# Editing a minibinder against a bacterial ribosomal-protein-serine acetyltransferase

A phenylalanine on a target loop sat amid this binding site, with helices and a strand edge nearby. The target was a bacterial ribosomal-protein-serine acetyltransferase, and the 63-residue binder met it with two helices, a short strand and loops.

Target sequence: MSDCTSWLNSRSQMWSEGIEYDFVIFDTKDYAFLGGCAIDQINRKHNFANLGYWVRSSRAGQGIATAAVRLISRFGLETLGFTRLEIVAAVQNKASQRVAEKVGAIREGVHRNRHVVSDKIYDAVIFSLIPQDLQE

Starting binder: MKKTFEEKLREGNNEEAFKEADEVLKEQIKELKKKGLVPKEKLAIYKATNKPSKLPLKEEKKK

Modelled complex:
Amino acid sequence: MSDCTSWLNSRSQMWSEGIEYDFVIFDTKDYAFLGGCAIDQINRKHNFANLGYWVRSSRAGQGIATAAVRLISRFGLETLGFTRLEIVAAVQNKASQRVAEKVGAIREGVHRNRHVVSDKIYDAVIFSLIPQDLQE
Amino acid sequence: MKKTFEEKLREGNNEEAFKEADEVLKEQIKELKKKGLVPKEKLAIYKATNKPSKLPLKEEKKK
Repeated sequence: MSDCTSWLNSRSQMWSEGIEYDFVIFDTKDYAFLGGCAIDQINRKHNFANLGYWVRSSRAGQGIATAAVRLISRFGLETLGFTRLEIVAAVQNKASQRVAEKVGAIREGVHRNRHVVSDKIYDAVIFSLIPQDLQE
Repeated sequence: MKKTFEEKLREGNNEEAFKEADEVLKEQIKELKKKGLVPKEKLAIYKATNKPSKLPLKEEKKK
């Protein structure tokens, strides 16, 4: 079983258990795998979750993440019923911050030592989306 | 350093991981195409599952 197949099996299980909702993004012309988006770190008591996204670097700058986040944020707020989605972007990650801004997320501030990547600690900008931020 | 497959994908620049995903996931998208479930838009967004979803996320027209 390939690592990708194992990953997909684990995502199916997370979905069925309501722990994490993962999505894959494809180019419809060449069927290339472009990246993913996820609703995770779910807080059932306070009804909010994290919204994460990542794009294949060779395809960056083409609006892929922005388009995906618009669809998935609506799904999370309207279909799954979360009252808040958070986007957490390291202060150095300008591309992720730009996606959050483009989808209309509200910048709430910088949280110290909020993000750990490869054993390195980063301050992160916190953005939020709530149902009233969605446009018709 | 031992990284999971998901961690490799989330880096964005691990082309070996993306090429493996291309091979596995292209078969899923071909199945959806045979069923007429691939949208005409530039991007298709589906549940990350071991089987293709019949209902693409939010790309269907509402009446």

All structures and binding effects described here were computed, not measured. Each step edited the template, meaning the best design so far, and edits were carried forward only where stated.

## Step 1: R10G + E41P + A48V

With R10G + E41P + A48V, the design ranked far worse. Binder Arg10 had rested on target Trp54, Glu41 had made a backbone hydrogen bond to target Thr28, and Ala48 had fitted against target Arg11, Asp22 and Phe23. The variant could not be placed reliably, so its contacts offered no explanation.

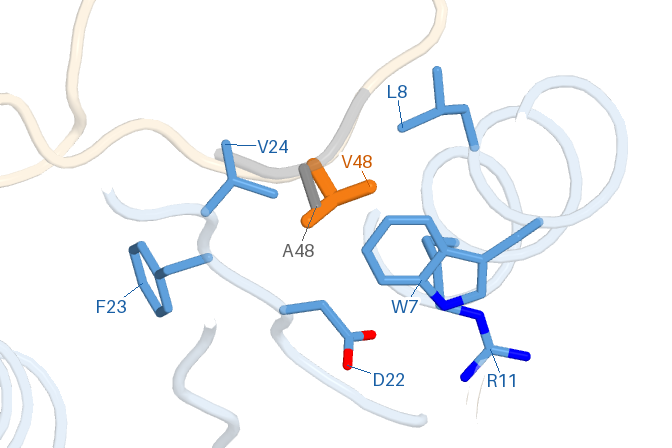
A48V, with the old side chain gray, the new one orange, and target residues including Arg11, Asp22 and Phe23 blue. Dashes in these pictures mark polar contacts in a single prediction; the discussion ignores those that don't recur across predictions.

## Step 2: L9I + D22L + A48W

Predicted binding was weaker after L9I + D22L + A48W. Binder Trp48 reached a broad hydrophobic patch including target Trp7, Leu8 and Phe33. However, binder Ile9 lost target Trp7 and Trp54, while Leu22 gave up a salt bridge to target Arg56 and a hydrogen bond to the Phe33 backbone. Those losses may have outweighed the new packing.

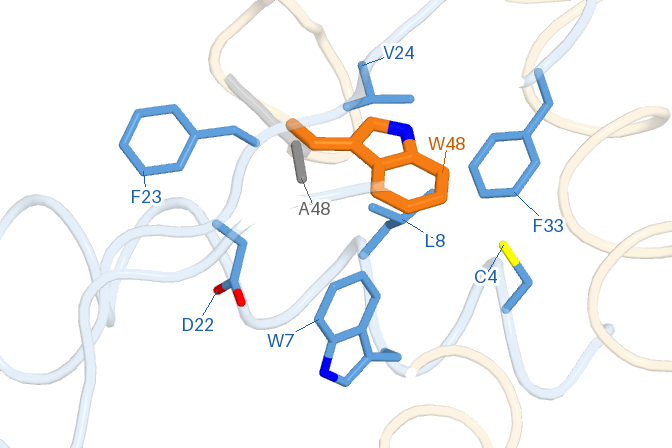
A48W among target Trp7, Leu8, Phe23 and Phe33.

## Step 3: E6Q + F18M + L43S

E6Q + F18M + L43S lowered predicted affinity. Binder Gln6 escaped like-charge repulsion and hydrogen-bonded to target Trp7 and Arg11. But binder Met18 no longer reached target Trp54, and Ser43, on the binder strand, lost target Ile64. Reduced hydrophobic packing was a plausible cause.

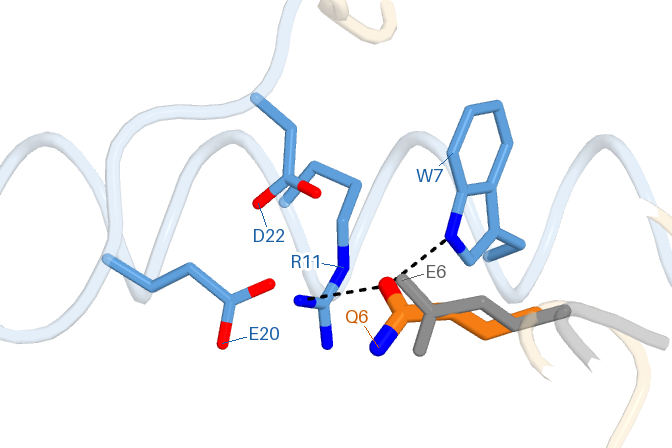
E6Q beside target Trp7, Arg11, Glu20 and Asp22.

## Step 4: R10K + E41S + N50P

R10K + E41S + N50P ranked better and became the template. Binder Lys10 and Ser41 preserved contacts with target Trp54 and Thr28, respectively. Binder Pro50 stayed against target Leu8 and Asn9 without asparagine's hydrogen bonds, perhaps stiffening its loop. Elsewhere, binder Glu6 gained a hydrogen bond to target Trp7 and a salt bridge to Arg11. No single edit could be credited.

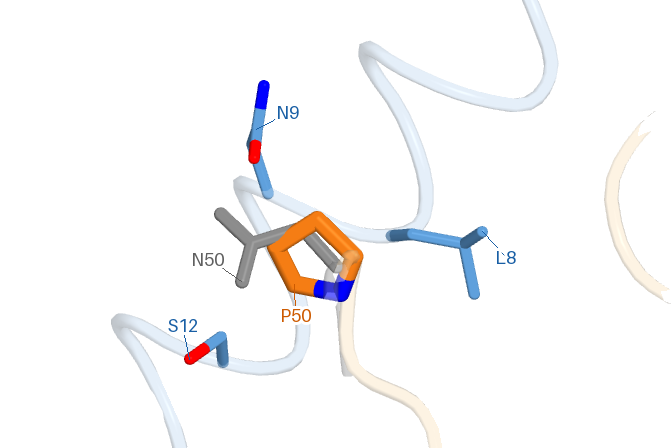
N50P beside target Leu8, Asn9 and Ser12.

## Step 5: D22W + L25I + I45V

By the model, D22W + L25I + I45V was far less likely to bind. No dependable complex emerged. Tryptophan could not reproduce binder Asp22's salt bridge to target Arg56, a possible cause, although the other edits also altered hydrophobic interface residues.

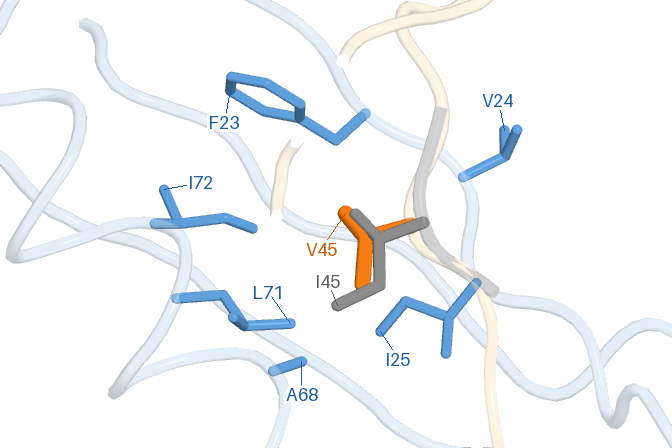
I45V near target Phe23, Ile25, Ala68 and Leu71.

## Step 6: A21P + Y46E + P50K

A21P + Y46E + P50K was predicted to be very damaging. Binder Ala21 had touched target Phe33, Tyr46 target Phe26, and Pro50 target Leu8. The variant's placement was uncertain, but proline might have distorted the second helix, and glutamate probably suited an aromatic neighbour poorly.

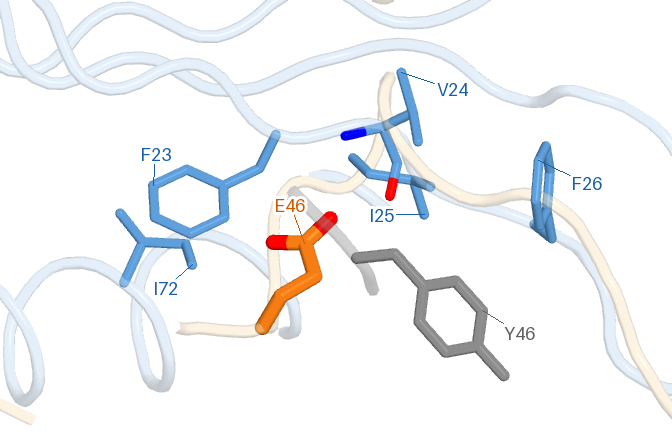
Y46E, overlaid on the earlier pose, near target Val24 and Phe26.

## Step 7: E6D + L9D + F18P

Predicted affinity fell steeply with E6D + L9D + F18P. The binder shifted: neither new aspartate held a lasting contact, and its Phe5 left target Trp7. Binder Pro18 made only a backbone hydrogen bond to target Arg56. Stripping hydrophobic cover from target Phe33 and Trp54 probably contributed.

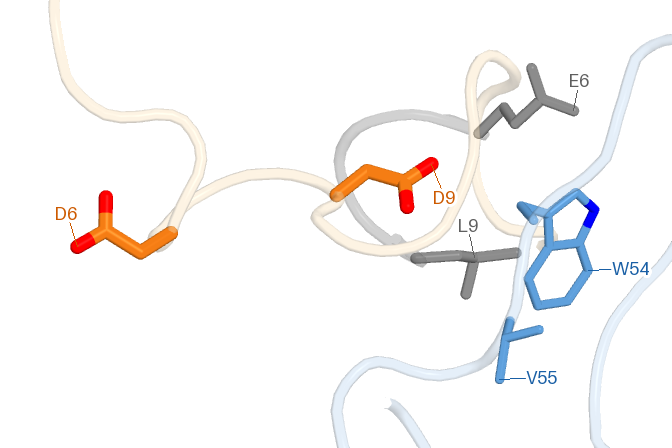
E6D + L9D near target Trp54 and Val55, with the old binder overlaid on the new pose.

## Step 8: E6Y + E20V + A44M

The E6Y + E20V + A44M variant ranked worse. Binder Tyr6 lay against target Trp7 and Trp54 but forfeited the Arg11 salt bridge. Binder Val20 lost hydrogen bonds to the backbone of target Asp3 and Cys4, at a helix start, where acidic groups are generally welcome. Extra packing by binder Met44 apparently did not compensate.

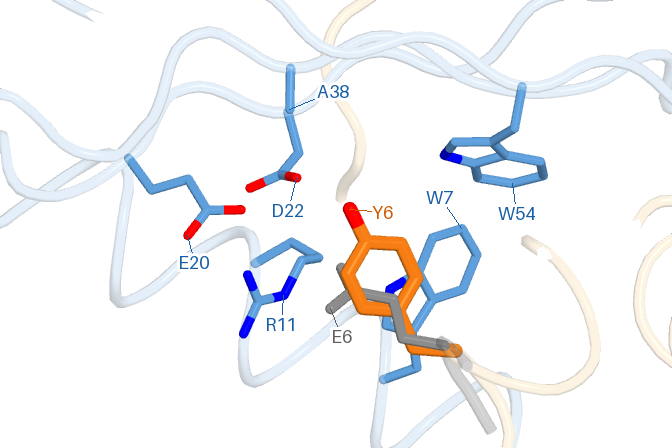
E6Y beside target Trp7, Arg11 and Trp54.

## Step 9: G12Q + L43F + T49S

G12Q + L43F + T49S was predicted to be tolerated, ranking about level with the template, which stayed. Binder Gln12 added contacts with target Trp54 and Val55, Phe43 traded target Ile25 for Leu34 and Gln62, and binder Ser49 remained peripheral. New contacts alone did not ensure improvement.

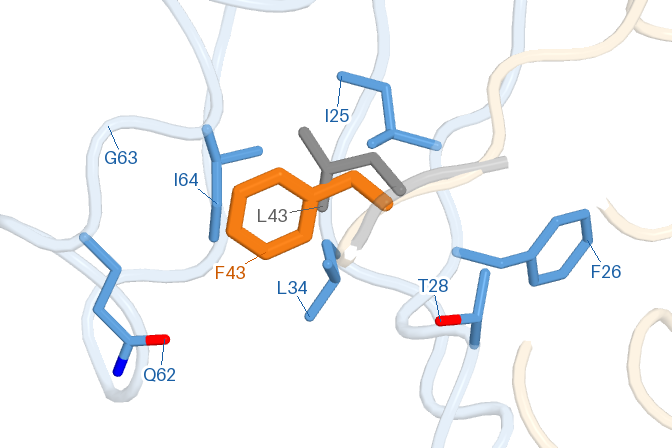
L43F among target Ile25, Leu34, Gln62 and Ile64.

## Step 10: A44L + K47F + P56E

A44L + K47F + P56E weakened predicted binding. Binder Leu44 retained its backbone pairing, and Phe47 gained target Phe23. Binder Glu56, however, abandoned target Phe23 and Phe75, suggesting that this aromatic patch preferred proline's nonpolar ring to a charge.

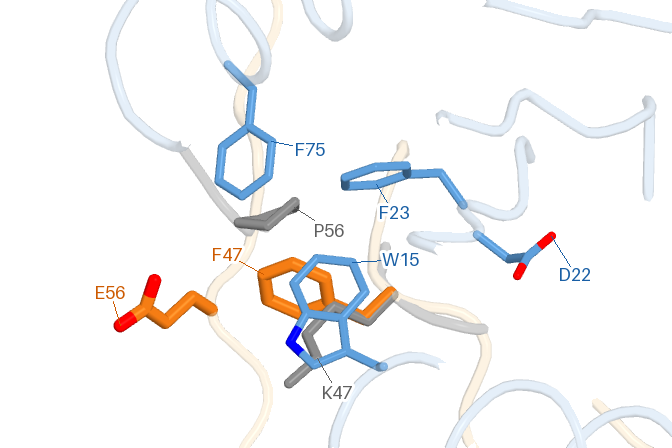
K47F + P56E near target Trp15, Phe23 and Phe75.

## Step 11: K10W + L25T + I29Y

The model judged K10W + L25T + I29Y less likely to bind. Binder Trp10 kept target Trp54, and Tyr29 added target Thr28. Binder Thr25 retained target Phe26 but lost Leu8 and Phe33, so it may have been too short and polar for that surface.

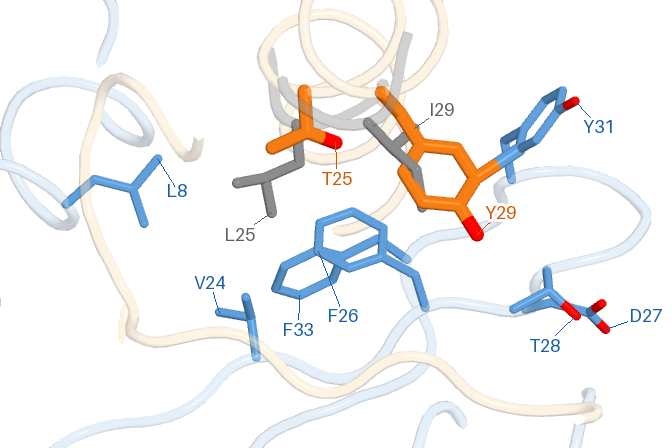
L25T + I29Y beside target Leu8, Phe26, Tyr31 and Phe33.

## Step 12: F18Y + S41V + K58H

Predicted affinity was lower for F18Y + S41V + K58H. Binder Val41 kept its backbone hydrogen bond, and His58 merely grazed target Leu71. Binder Tyr18 lost target Trp54, as methionine and proline had, hinting that even an added hydroxyl disturbed the fit.

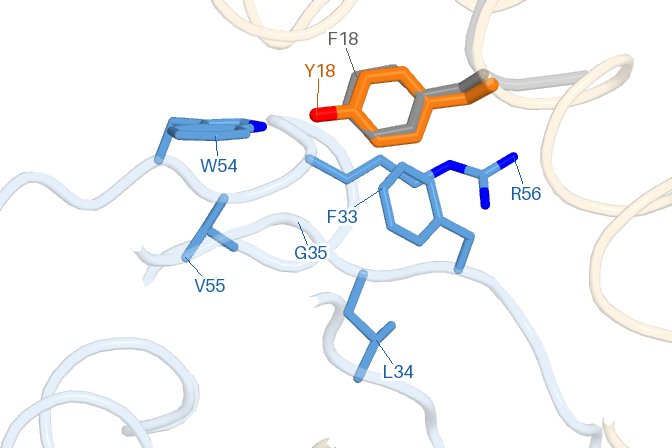
F18Y among target Phe33, Trp54 and Arg56.

## Step 13: D22E + A44Y + L57F

D22E + A44Y + L57F ranked much worse. Yet binder Glu22 preserved aspartate's polar interactions, and both new rings added packing. Binder Val38 lost target Thr28 and Tyr46 lost target Phe26, both now touched by binder Tyr44. Crowding was possible, but the contacts did not explain so large a drop.

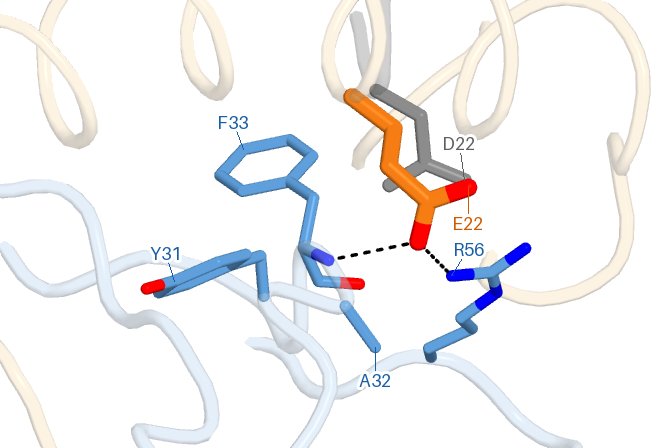
D22E beside target Ala32, Phe33 and Arg56.

## Step 14: A44G + K47P + P50N

A44G + K47P + P50N left predicted binding about the same and was not kept. Binder Gly44 still paired with target Phe26, an interaction needing no side chain. Binder Pro47 touched target Trp15 and Phe23, while Asn50 on the binder regained its hydrogen bond to target Asn9.

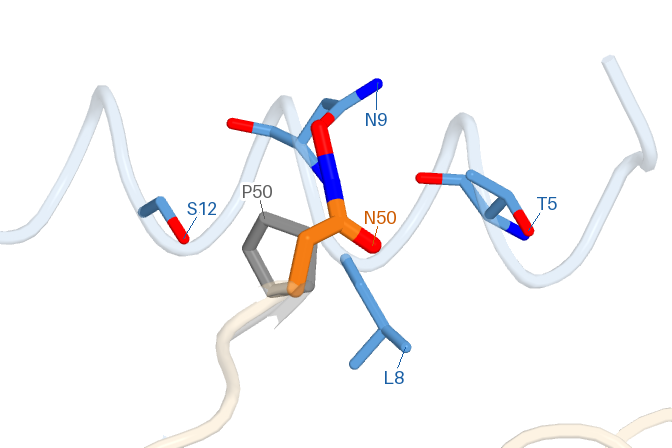
P50N near target Leu8, Asn9 and Ser12.

## Step 15: S41H + K47M + P56L

S41H + K47M + P56L was predicted to be damaging. Binder His41 and Met47 maintained the existing contacts, whereas Leu56 held target Phe75 but lost Phe23. Both replacements of binder Pro56 had thus lost that contact, suggesting that shape mattered alongside hydrophobicity.

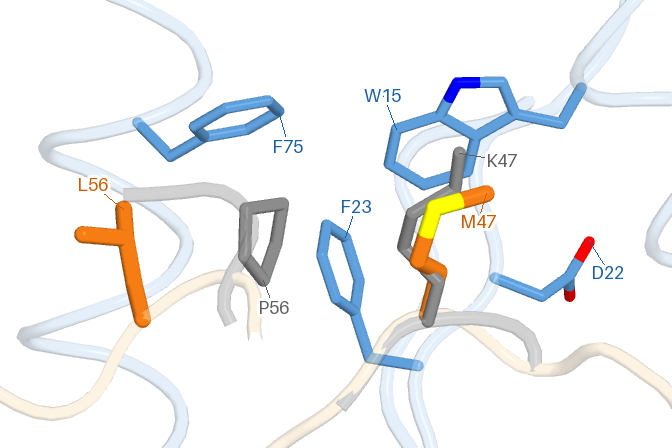
K47M + P56L beside target Trp15, Phe23 and Phe75.

## Step 16: F5N + L25G + K47E

After F5N + L25G + K47E, predicted binding was far weaker. Binder Asn5 lost target Cys4 and Trp7, and binder Gly25 only brushed target Phe26. Binder Glu47 still lay on target Trp15. Removing hydrophobic bulk from both helices was a likely cause, though the charge reversal could have contributed.

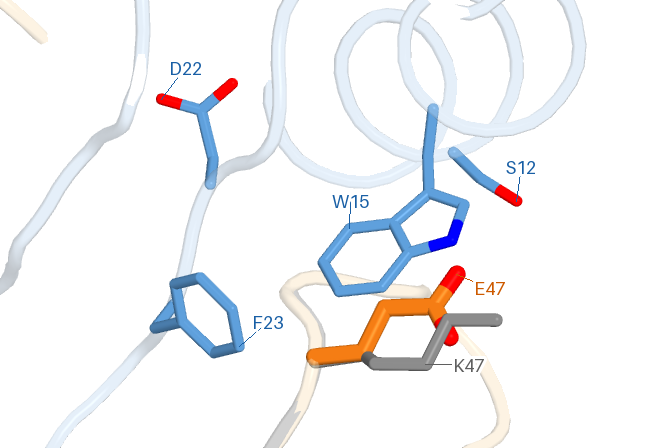
K47E near target Trp15, Asp22 and Phe23.

## Step 17: L43I + I45V + P52L

L43I + I45V + P52L raised predicted affinity and became the template. Binder Ile43 added target Ala67 and Ala68, Val45 exchanged target Ile25 for Ile72, and binder Leu52 reached target Phe26, where proline had made no lasting contact. Together they may have improved the hydrophobic fit. I45V had also appeared in step 5, showing why a group's outcome cannot be assigned to each member.

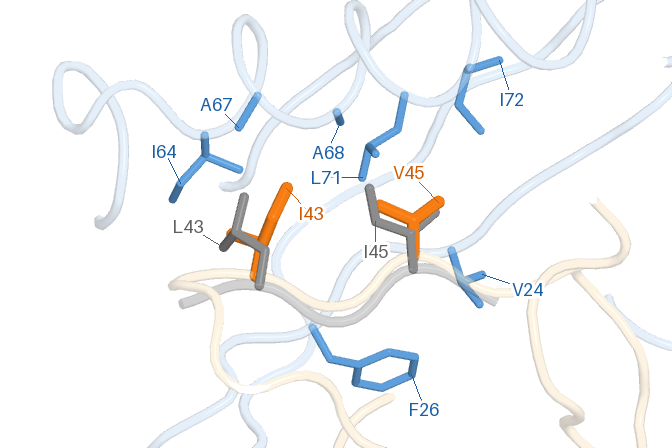
L43I + I45V against target Ile64, Ala67, Ala68, Leu71 and Ile72.

## What this target wants from a binder

The best design came from step 17 and carried R10K + E41S + L43I + I45V + N50P + P52L. It ranked better than the start, with a confidently predicted interface.

Final binder: MKKTFEEKLKEGNNEEAFKEADEVLKEQIKELKKKGLVPKSKIAVYKATPKLSKLPLKEEKKK

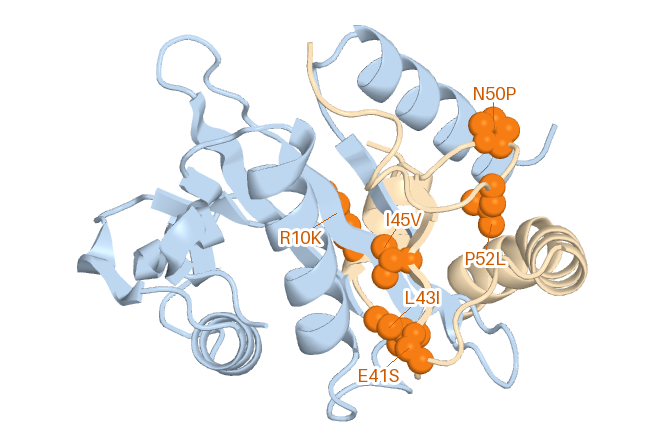
The final complex, with the target pale blue, the binder pale orange and side chains differing from the start as orange spheres.

On the binder helices, the predictions favored hydrophobic Phe5, Leu9, Phe18 and Leu25 covering target Trp7, Phe26, Phe33 and Trp54. Around them, they favored acidic side chains: binder Glu6 by target Arg11, binder Glu20 at the target's helix start, and binder Asp22 by target Arg56.

Along the binder strand, they favored backbone pairing with target Val24 and Phe26, branched hydrophobic residues at binder positions 43 and 45, a small residue at 44 and tyrosine at 46. Nonpolar Pro50, Leu52 and Pro56 completed the binder's loop contacts.

Because edits came in groups, these preferences remain inferences. The predictions argued against shrinking or charging the hydrophobic anchors, putting proline in the second helix, and enlarging binder Ala44 or Ala48, even when that added contacts.